Interviewer: What surface does the binder cover on this target, a DUF2180 family protein from Micrococcales?

Designer: A patch of short strands, a cysteine-containing loop and the target's N-terminus. Every structure and outcome here is a prediction, untested by experiment.

Interviewer: The target sequence is: MNCFECATEHQATTPAVTVCSQCGAASCVQHTRVAHAHKEVGYSPGAPSERDLGRRMFCPTCAPESAHAVEVR

The 90-residue starting minibinder is: SSMDIYKEFVKLIDKKDGKISKKEQLKIIKKLIKKLTPDKEIQDLVLNLLINVQKDVPPNRKLPKKAIHSSLMNVVNMVDDPEALKALLS

Backbone model:
């Protein structure tokens, strides 16, 4: 698997380390985005209810605004 | 070639209006996999990986076309290198 962004934006072959939780695209460590995924639970009208499903990996296209880069130690 | 098949699918995606649901994406991926390989084991491995990775996404979630392009390219790459796919799953 190769990083899509590296291939299309930089014409480079870079190994992917993640598969996007939303669309299934492959990303390298530098293009992987991390965020909490949420499932809406509609028990109360007028008050939003969401269940945190935990941390998920996203490609840059699918990443929510809350997403952050993978920290390299 | 696998890239010619990919480009045909991208053209079909680009003709669609707006975003594409996860349910429609998976139908498109099944068609793409079958055109890429007759090997049923590889077909099932690629499809099951994507079903599992996307398990938290509801079937009517709309996906941008760029995300569809990216996911189809990953399908091509996984089918073209089944040993790397098996290593990822082990």
């Amino acid at each position: 698997m190769n990083c899509f962004e590296c291939a299309t934006e930089h014409q480079a072959t870079t190994p992917a380390v993640t598969v996007c939780s939303q669309c299934g695209a492959a990303s390298c460590v530098q293009h992987t985005r991390v965020a909490h995924a949420h499932k809406e639970v509609g028990y109360s009208p007028g008050a939003p209810s969401e269940r945190d499903l935990g941390r998920r990996m996203f490609c840059p296209t699918c990443a929510p605004e809350s997403a952050h880069a993978v920290e390299v130690r | 070639s696998s890239m010619d098949i990919y480009k045909e699918f991208v053209k079909l995606i680009d003709k669609k209006d707006g975003k594409i649901s996860k349910k429609e994406q998976l139908k498109i991926i099944k068609k793409l996999i079958k055109k890429l390989t007759p090997d049923k084991e590889i077909q099932d491995l690629v499809l099951n990986l994507l079903i599992n990775v996307q398990k938290d996404v509801p079937p009517n979630r709309k996906l941008p076309k760029k995300a569809i392009h990216s996911s189809l390219m990953n399908v091509v790459n996984m089918v073209d290198d089944p040993e790397a796919l098996k290593a990822l799953l082990s």

Do the binder swaps Q25→K and K66→E improve affinity?

Designer: No, predicted affinity drops sharply. Q25 in helix 2 hydrogen-bonds to the target's C23 backbone, and K66 in helix 4 touches target T61. The variant has no reliable placement, so neither swap can be singled out.

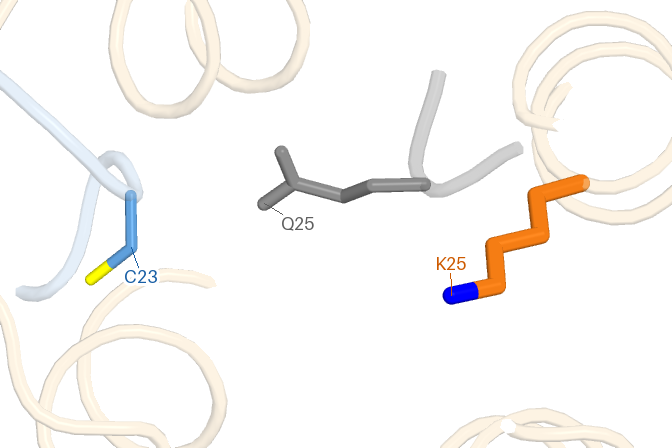
Q25→K near target C23, overlaid on the earlier pose, with the old side chain gray, the new orange and the target blue. Each close-up shows one of several predicted models, with close polar atoms joined by dashes; the text counts only contacts that most of the models share.

Interviewer: Would N74→D hurt the binder's grip?

Designer: Yes, modelled binding weakens greatly. In helix 4, N74 hydrogen-bonds to the target's G24 backbone. Aspartate bonds to target A25 and A26 instead, and the binder shifts. Asparagine's ability to donate a hydrogen bond may be what matters.

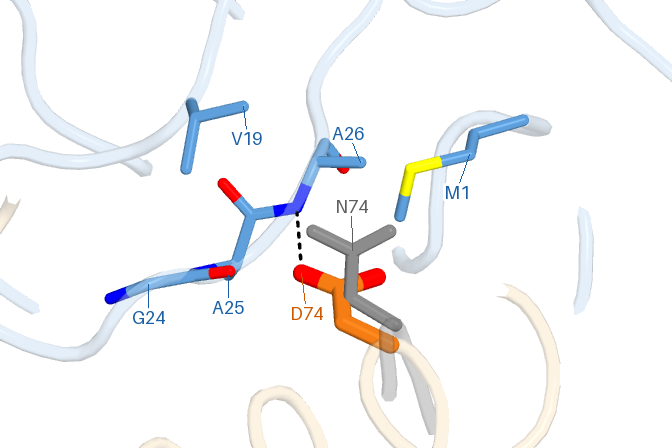
N74→D with target M1, V19, G24, A25 and A26.

Interviewer: Is L88→Q a gain or a loss?

Designer: A predicted gain. Glutamine keeps leucine's contact from helix 5 to target M1 and adds a backbone hydrogen bond, plausibly anchoring that terminus. Binder S71 and L85 also pick up target G24 and M1, respectively. This becomes the running best.

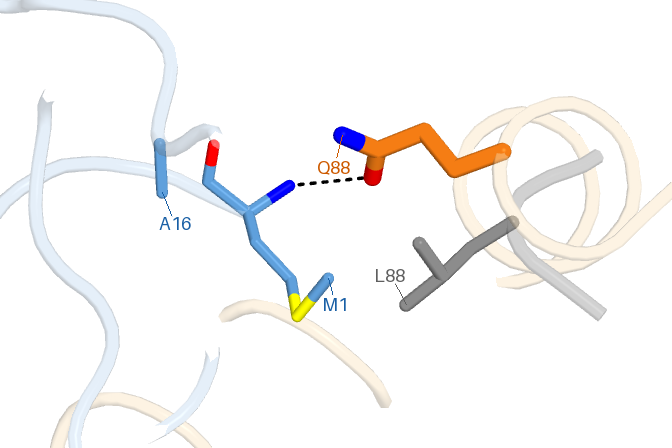
L88→Q with target M1 and A16.

Interviewer: Would adding S71→W and Q88→V compromise the hold?

Designer: Yes, severely, by prediction. S71 in helix 4 lies against target G24, where tryptophan may not fit, and valine lacks Q88's hydrogen-bonding side chain. With no dependable bound structure, either could be responsible.

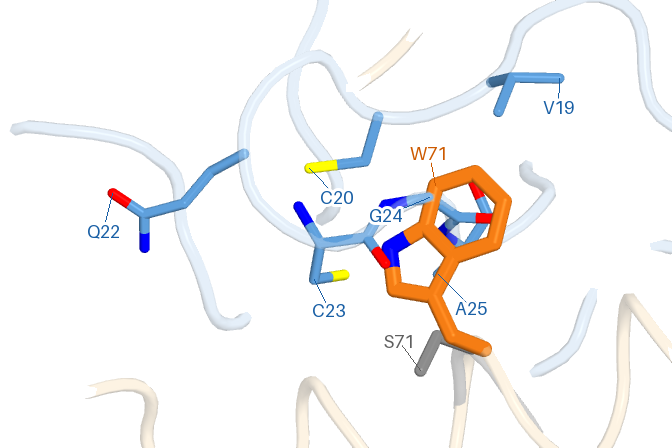
S71→W overlaid on the earlier pose, near target V19, C20 and Q22 through A25.

Interviewer: Say whether L50→S hurts or helps.

Designer: It hurts predicted binding badly. L50 in helix 3 covers target G24, while serine makes no lasting contact. Glycine has no side chain, so the binder probably has to supply the nonpolar bulk.

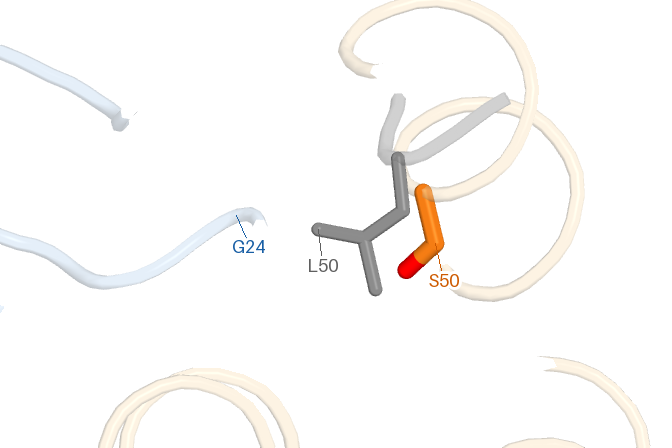
L50→S with target G24.

Interviewer: What is your verdict on M78→W?

Designer: Unfavourable; computed binding goes down. M78 in helix 4 touches target M1, and tryptophan reaches V19 too. But binder L50, Q54 and L85 lose contacts, suggesting that the rigid ring disturbs the surrounding fit.

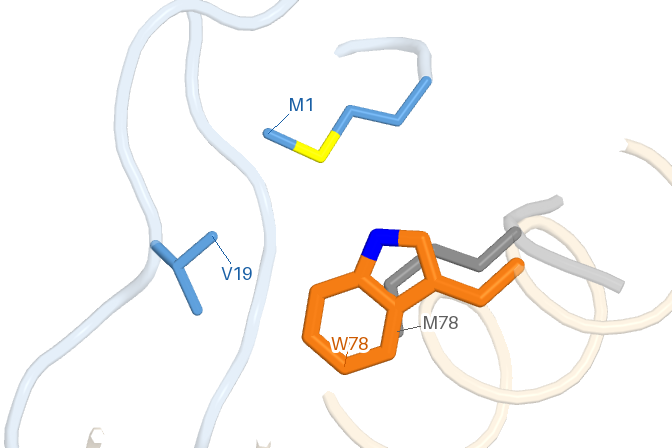
M78→W with target M1 and V19.

Interviewer: Do V57→Q and S71→Y improve affinity?

Designer: No, predicted affinity falls steeply. Loop residue V57 rests against target Q22, and S71 against target G24. The variant finds no convincing position. Another ring at 71 raises the suspicion of crowding, though V57→Q could contribute.

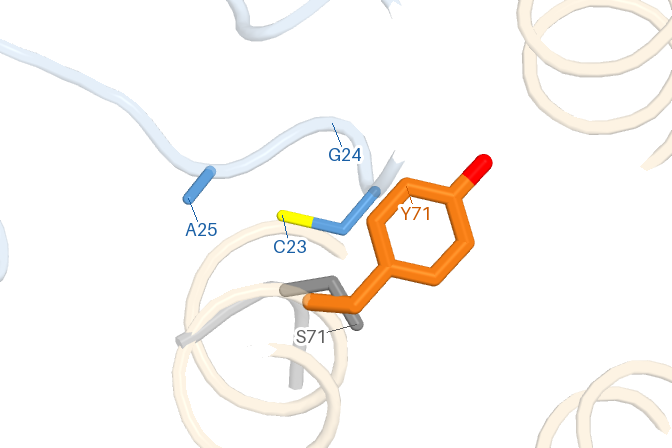
S71→Y with target C23, G24 and A25.

Interviewer: Would L49→Y with S71→E hurt the grip?

Designer: Yes, it should weaken considerably. L49 in helix 3 only grazes target V19, and glutamate brings length and charge to S71's spot by target G24. The complex is too uncertain to separate their effects.

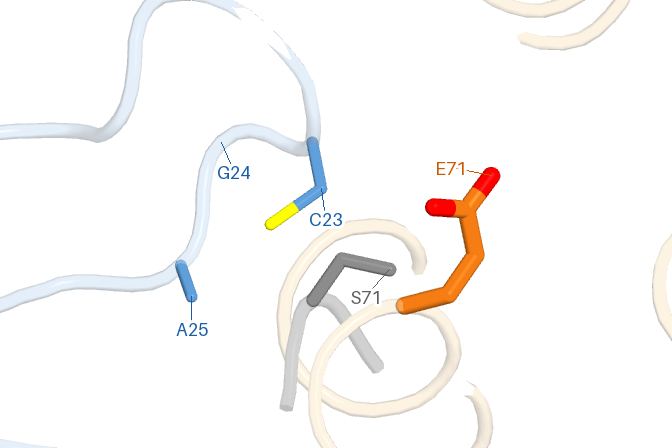
S71→E with target C23, G24 and A25.

Interviewer: Is L50→R a gain or a loss?

Designer: A large predicted loss. Arginine still touches target G24 and adds a hydrogen bond to the C23 backbone, as does binder S71. However, S71 leaves target G24, and binder M78 and L85 leave target M1. Given the serine result, position 50 seems to need nonpolar character.

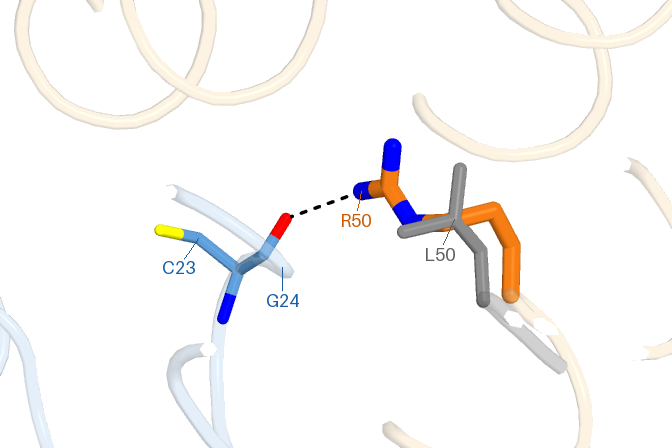
L50→R with target C23 and G24.

Interviewer: Would L49→W with L85→F compromise the hold?

Designer: Yes, the modelled hold is far weaker. Tryptophan settles on target V19, which leucine only brushed, but phenylalanine in helix 5 loses L85's contact with target M1. Binder L50, Q54 and M78 also shed contacts, perhaps displaced by the added bulk.

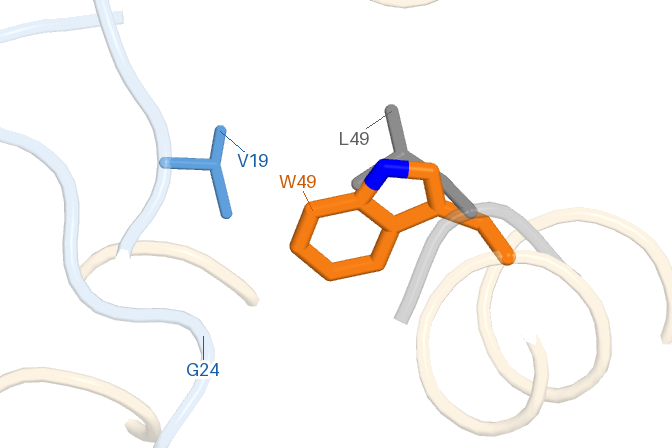
L49→W with target V19 and G24.

Interviewer: Does V53→Y with L85→M hurt or help?

Designer: It hurts heavily in the prediction. Tyrosine keeps valine's contact from helix 3 to target V19 without finding new partners. Position 85 and binder N74 both lose target M1. Either swap might account for the drop.

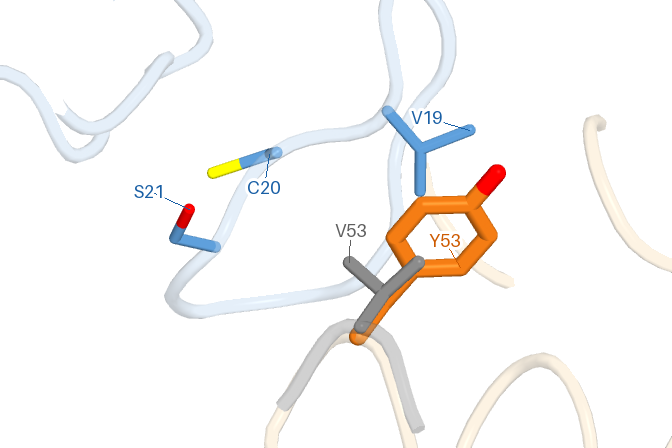
V53→Y with target V19, C20 and S21.

Interviewer: And your verdict on N74→H?

Designer: Unfavourable; predicted binding plunges. Histidine retains the hydrogen bond to target G24 and adds contact with V19 and A25, while binder S71 and L85 lose their contacts. That bond alone is apparently insufficient, and asparagine's compact shape probably matters too.

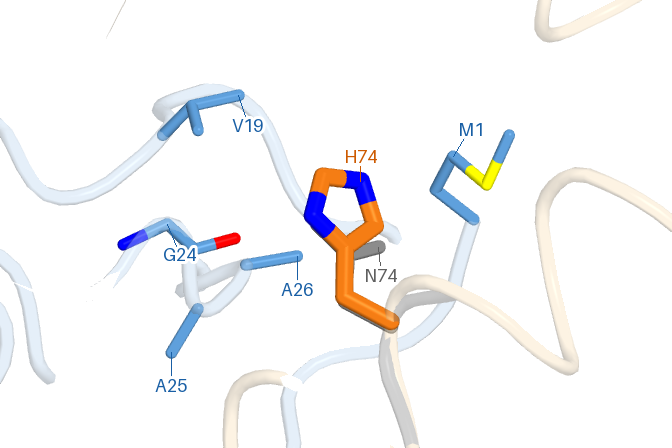
N74→H with target M1, V19, G24, A25 and A26.

Interviewer: Do L63→Y and M78→R improve affinity?

Designer: No, computed affinity is much lower. Loop residue L63 sits against target Q22 and C23, and M78 against target M1. Both nonpolar side chains become larger and more polar, but no credible complex emerges to show which matters.

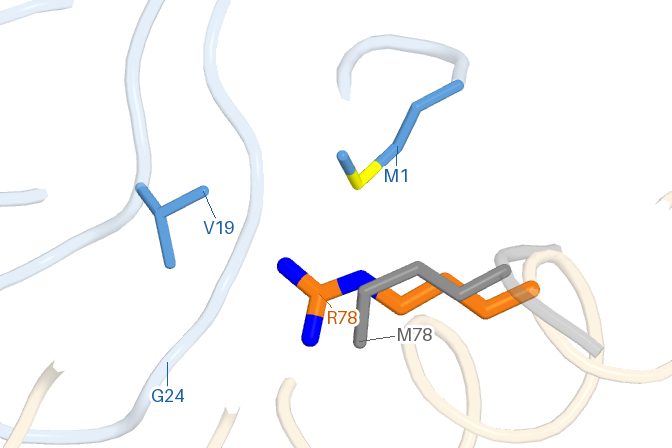
M78→R with target M1, V19 and G24.

Interviewer: Would Q54→S with S70→D hurt the grip?

Designer: Yes, a major weakening is predicted. Q54 in helix 3 hydrogen-bonds to the target's Q22 backbone, which serine may be too short to reach. S70 in helix 4 meets target F4, an unpromising neighbour for aspartate. Both explanations are tentative, since the variant cannot be placed reliably.

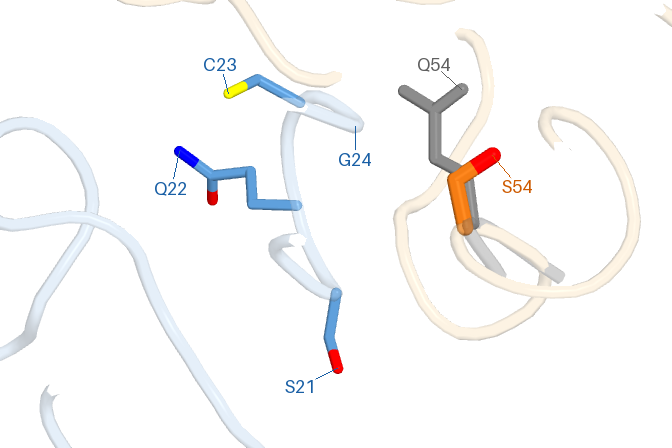
Q54→S overlaid on the earlier pose, near target S21 through G24.

Interviewer: Is Q54→R with Q88→F a gain or a loss?

Designer: A predicted gain. Arginine preserves glutamine's hydrogen bond to target Q22 and its packing against Q22 and C23. Phenylalanine gives up the bond to target M1 but spreads across M1, V17 and V19, a nonpolar patch suited to a ring. Binder S71 gains target C23, while L85 loses target M1. The credit cannot be divided, and both swaps enter the running best.

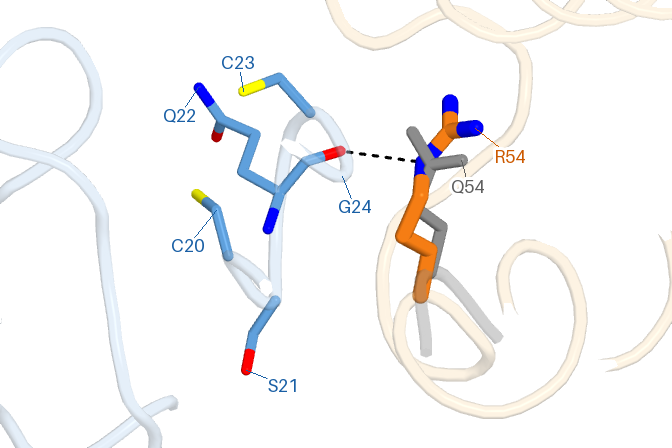
Q54→R with target C20 through G24.

Interviewer: Would S71→M compromise that hold?

Designer: Yes, the expected hold is far poorer. Serine touches target C23 and G24, whereas methionine keeps only C23, and binder Q25 loses its hydrogen bond there. This isolated swap supports the idea that position 71 has little room, consistent with the tryptophan, tyrosine and glutamate variants.

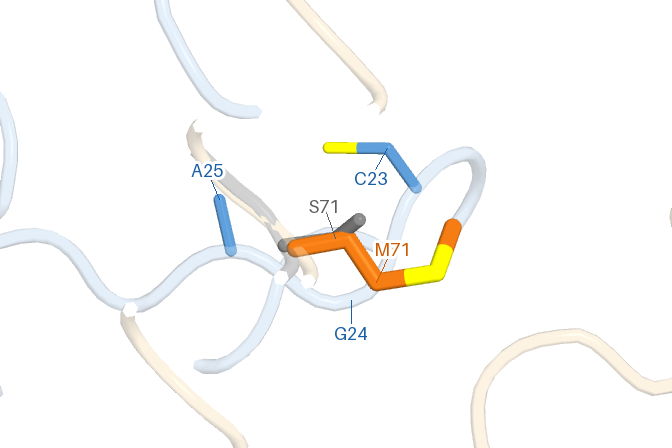
S71→M with target C23, G24 and A25.

Interviewer: Which design is best overall?

Designer: The one carrying Q54→R and L88→F, reached by way of Q88. It has a confidently modelled interface and is predicted to bind better than the start.

Its sequence is: SSMDIYKEFVKLIDKKDGKISKKEQLKIIKKLIKKLTPDKEIQDLVLNLLINVRKDVPPNRKLPKKAIHSSLMNVVNMVDDPEALKAFLS

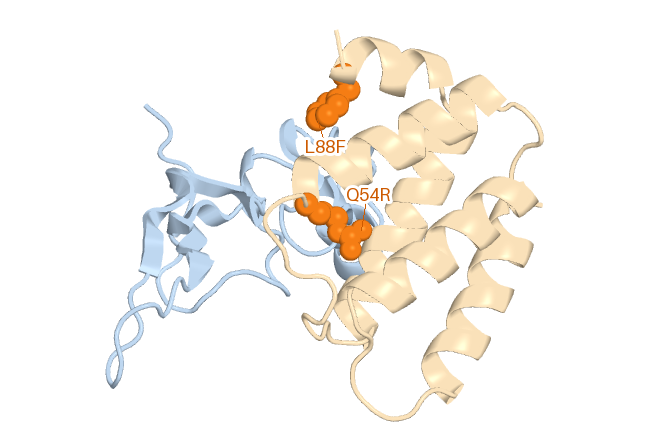
The final complex, with the target pale blue, the binder pale orange and side chains changed from the start as orange spheres.

Interviewer: What does this target want from a binder?

Designer: The predictions favor a close fit around the target's Q22 to G24 loop. That means nonpolar leucine at binder position 50, small serine at 71, compact asparagine at 74, and backbone hydrogen bonds from Q25 and a long donor at 54. For the target's M1, V17 and V19 patch, they favor flexible methionine at 78 and phenylalanine at 88, the latter seen only alongside R54. Binder D56 also keeps a salt bridge to target R56, though it is never varied.

They disfavor enlarging 71, making 50 polar, or putting charge or a ring at 74. Aromatics at 49, 53 and 78 also look risky, although only 78 is changed alone. An added contact seems to be worth little if it unsettles those around it.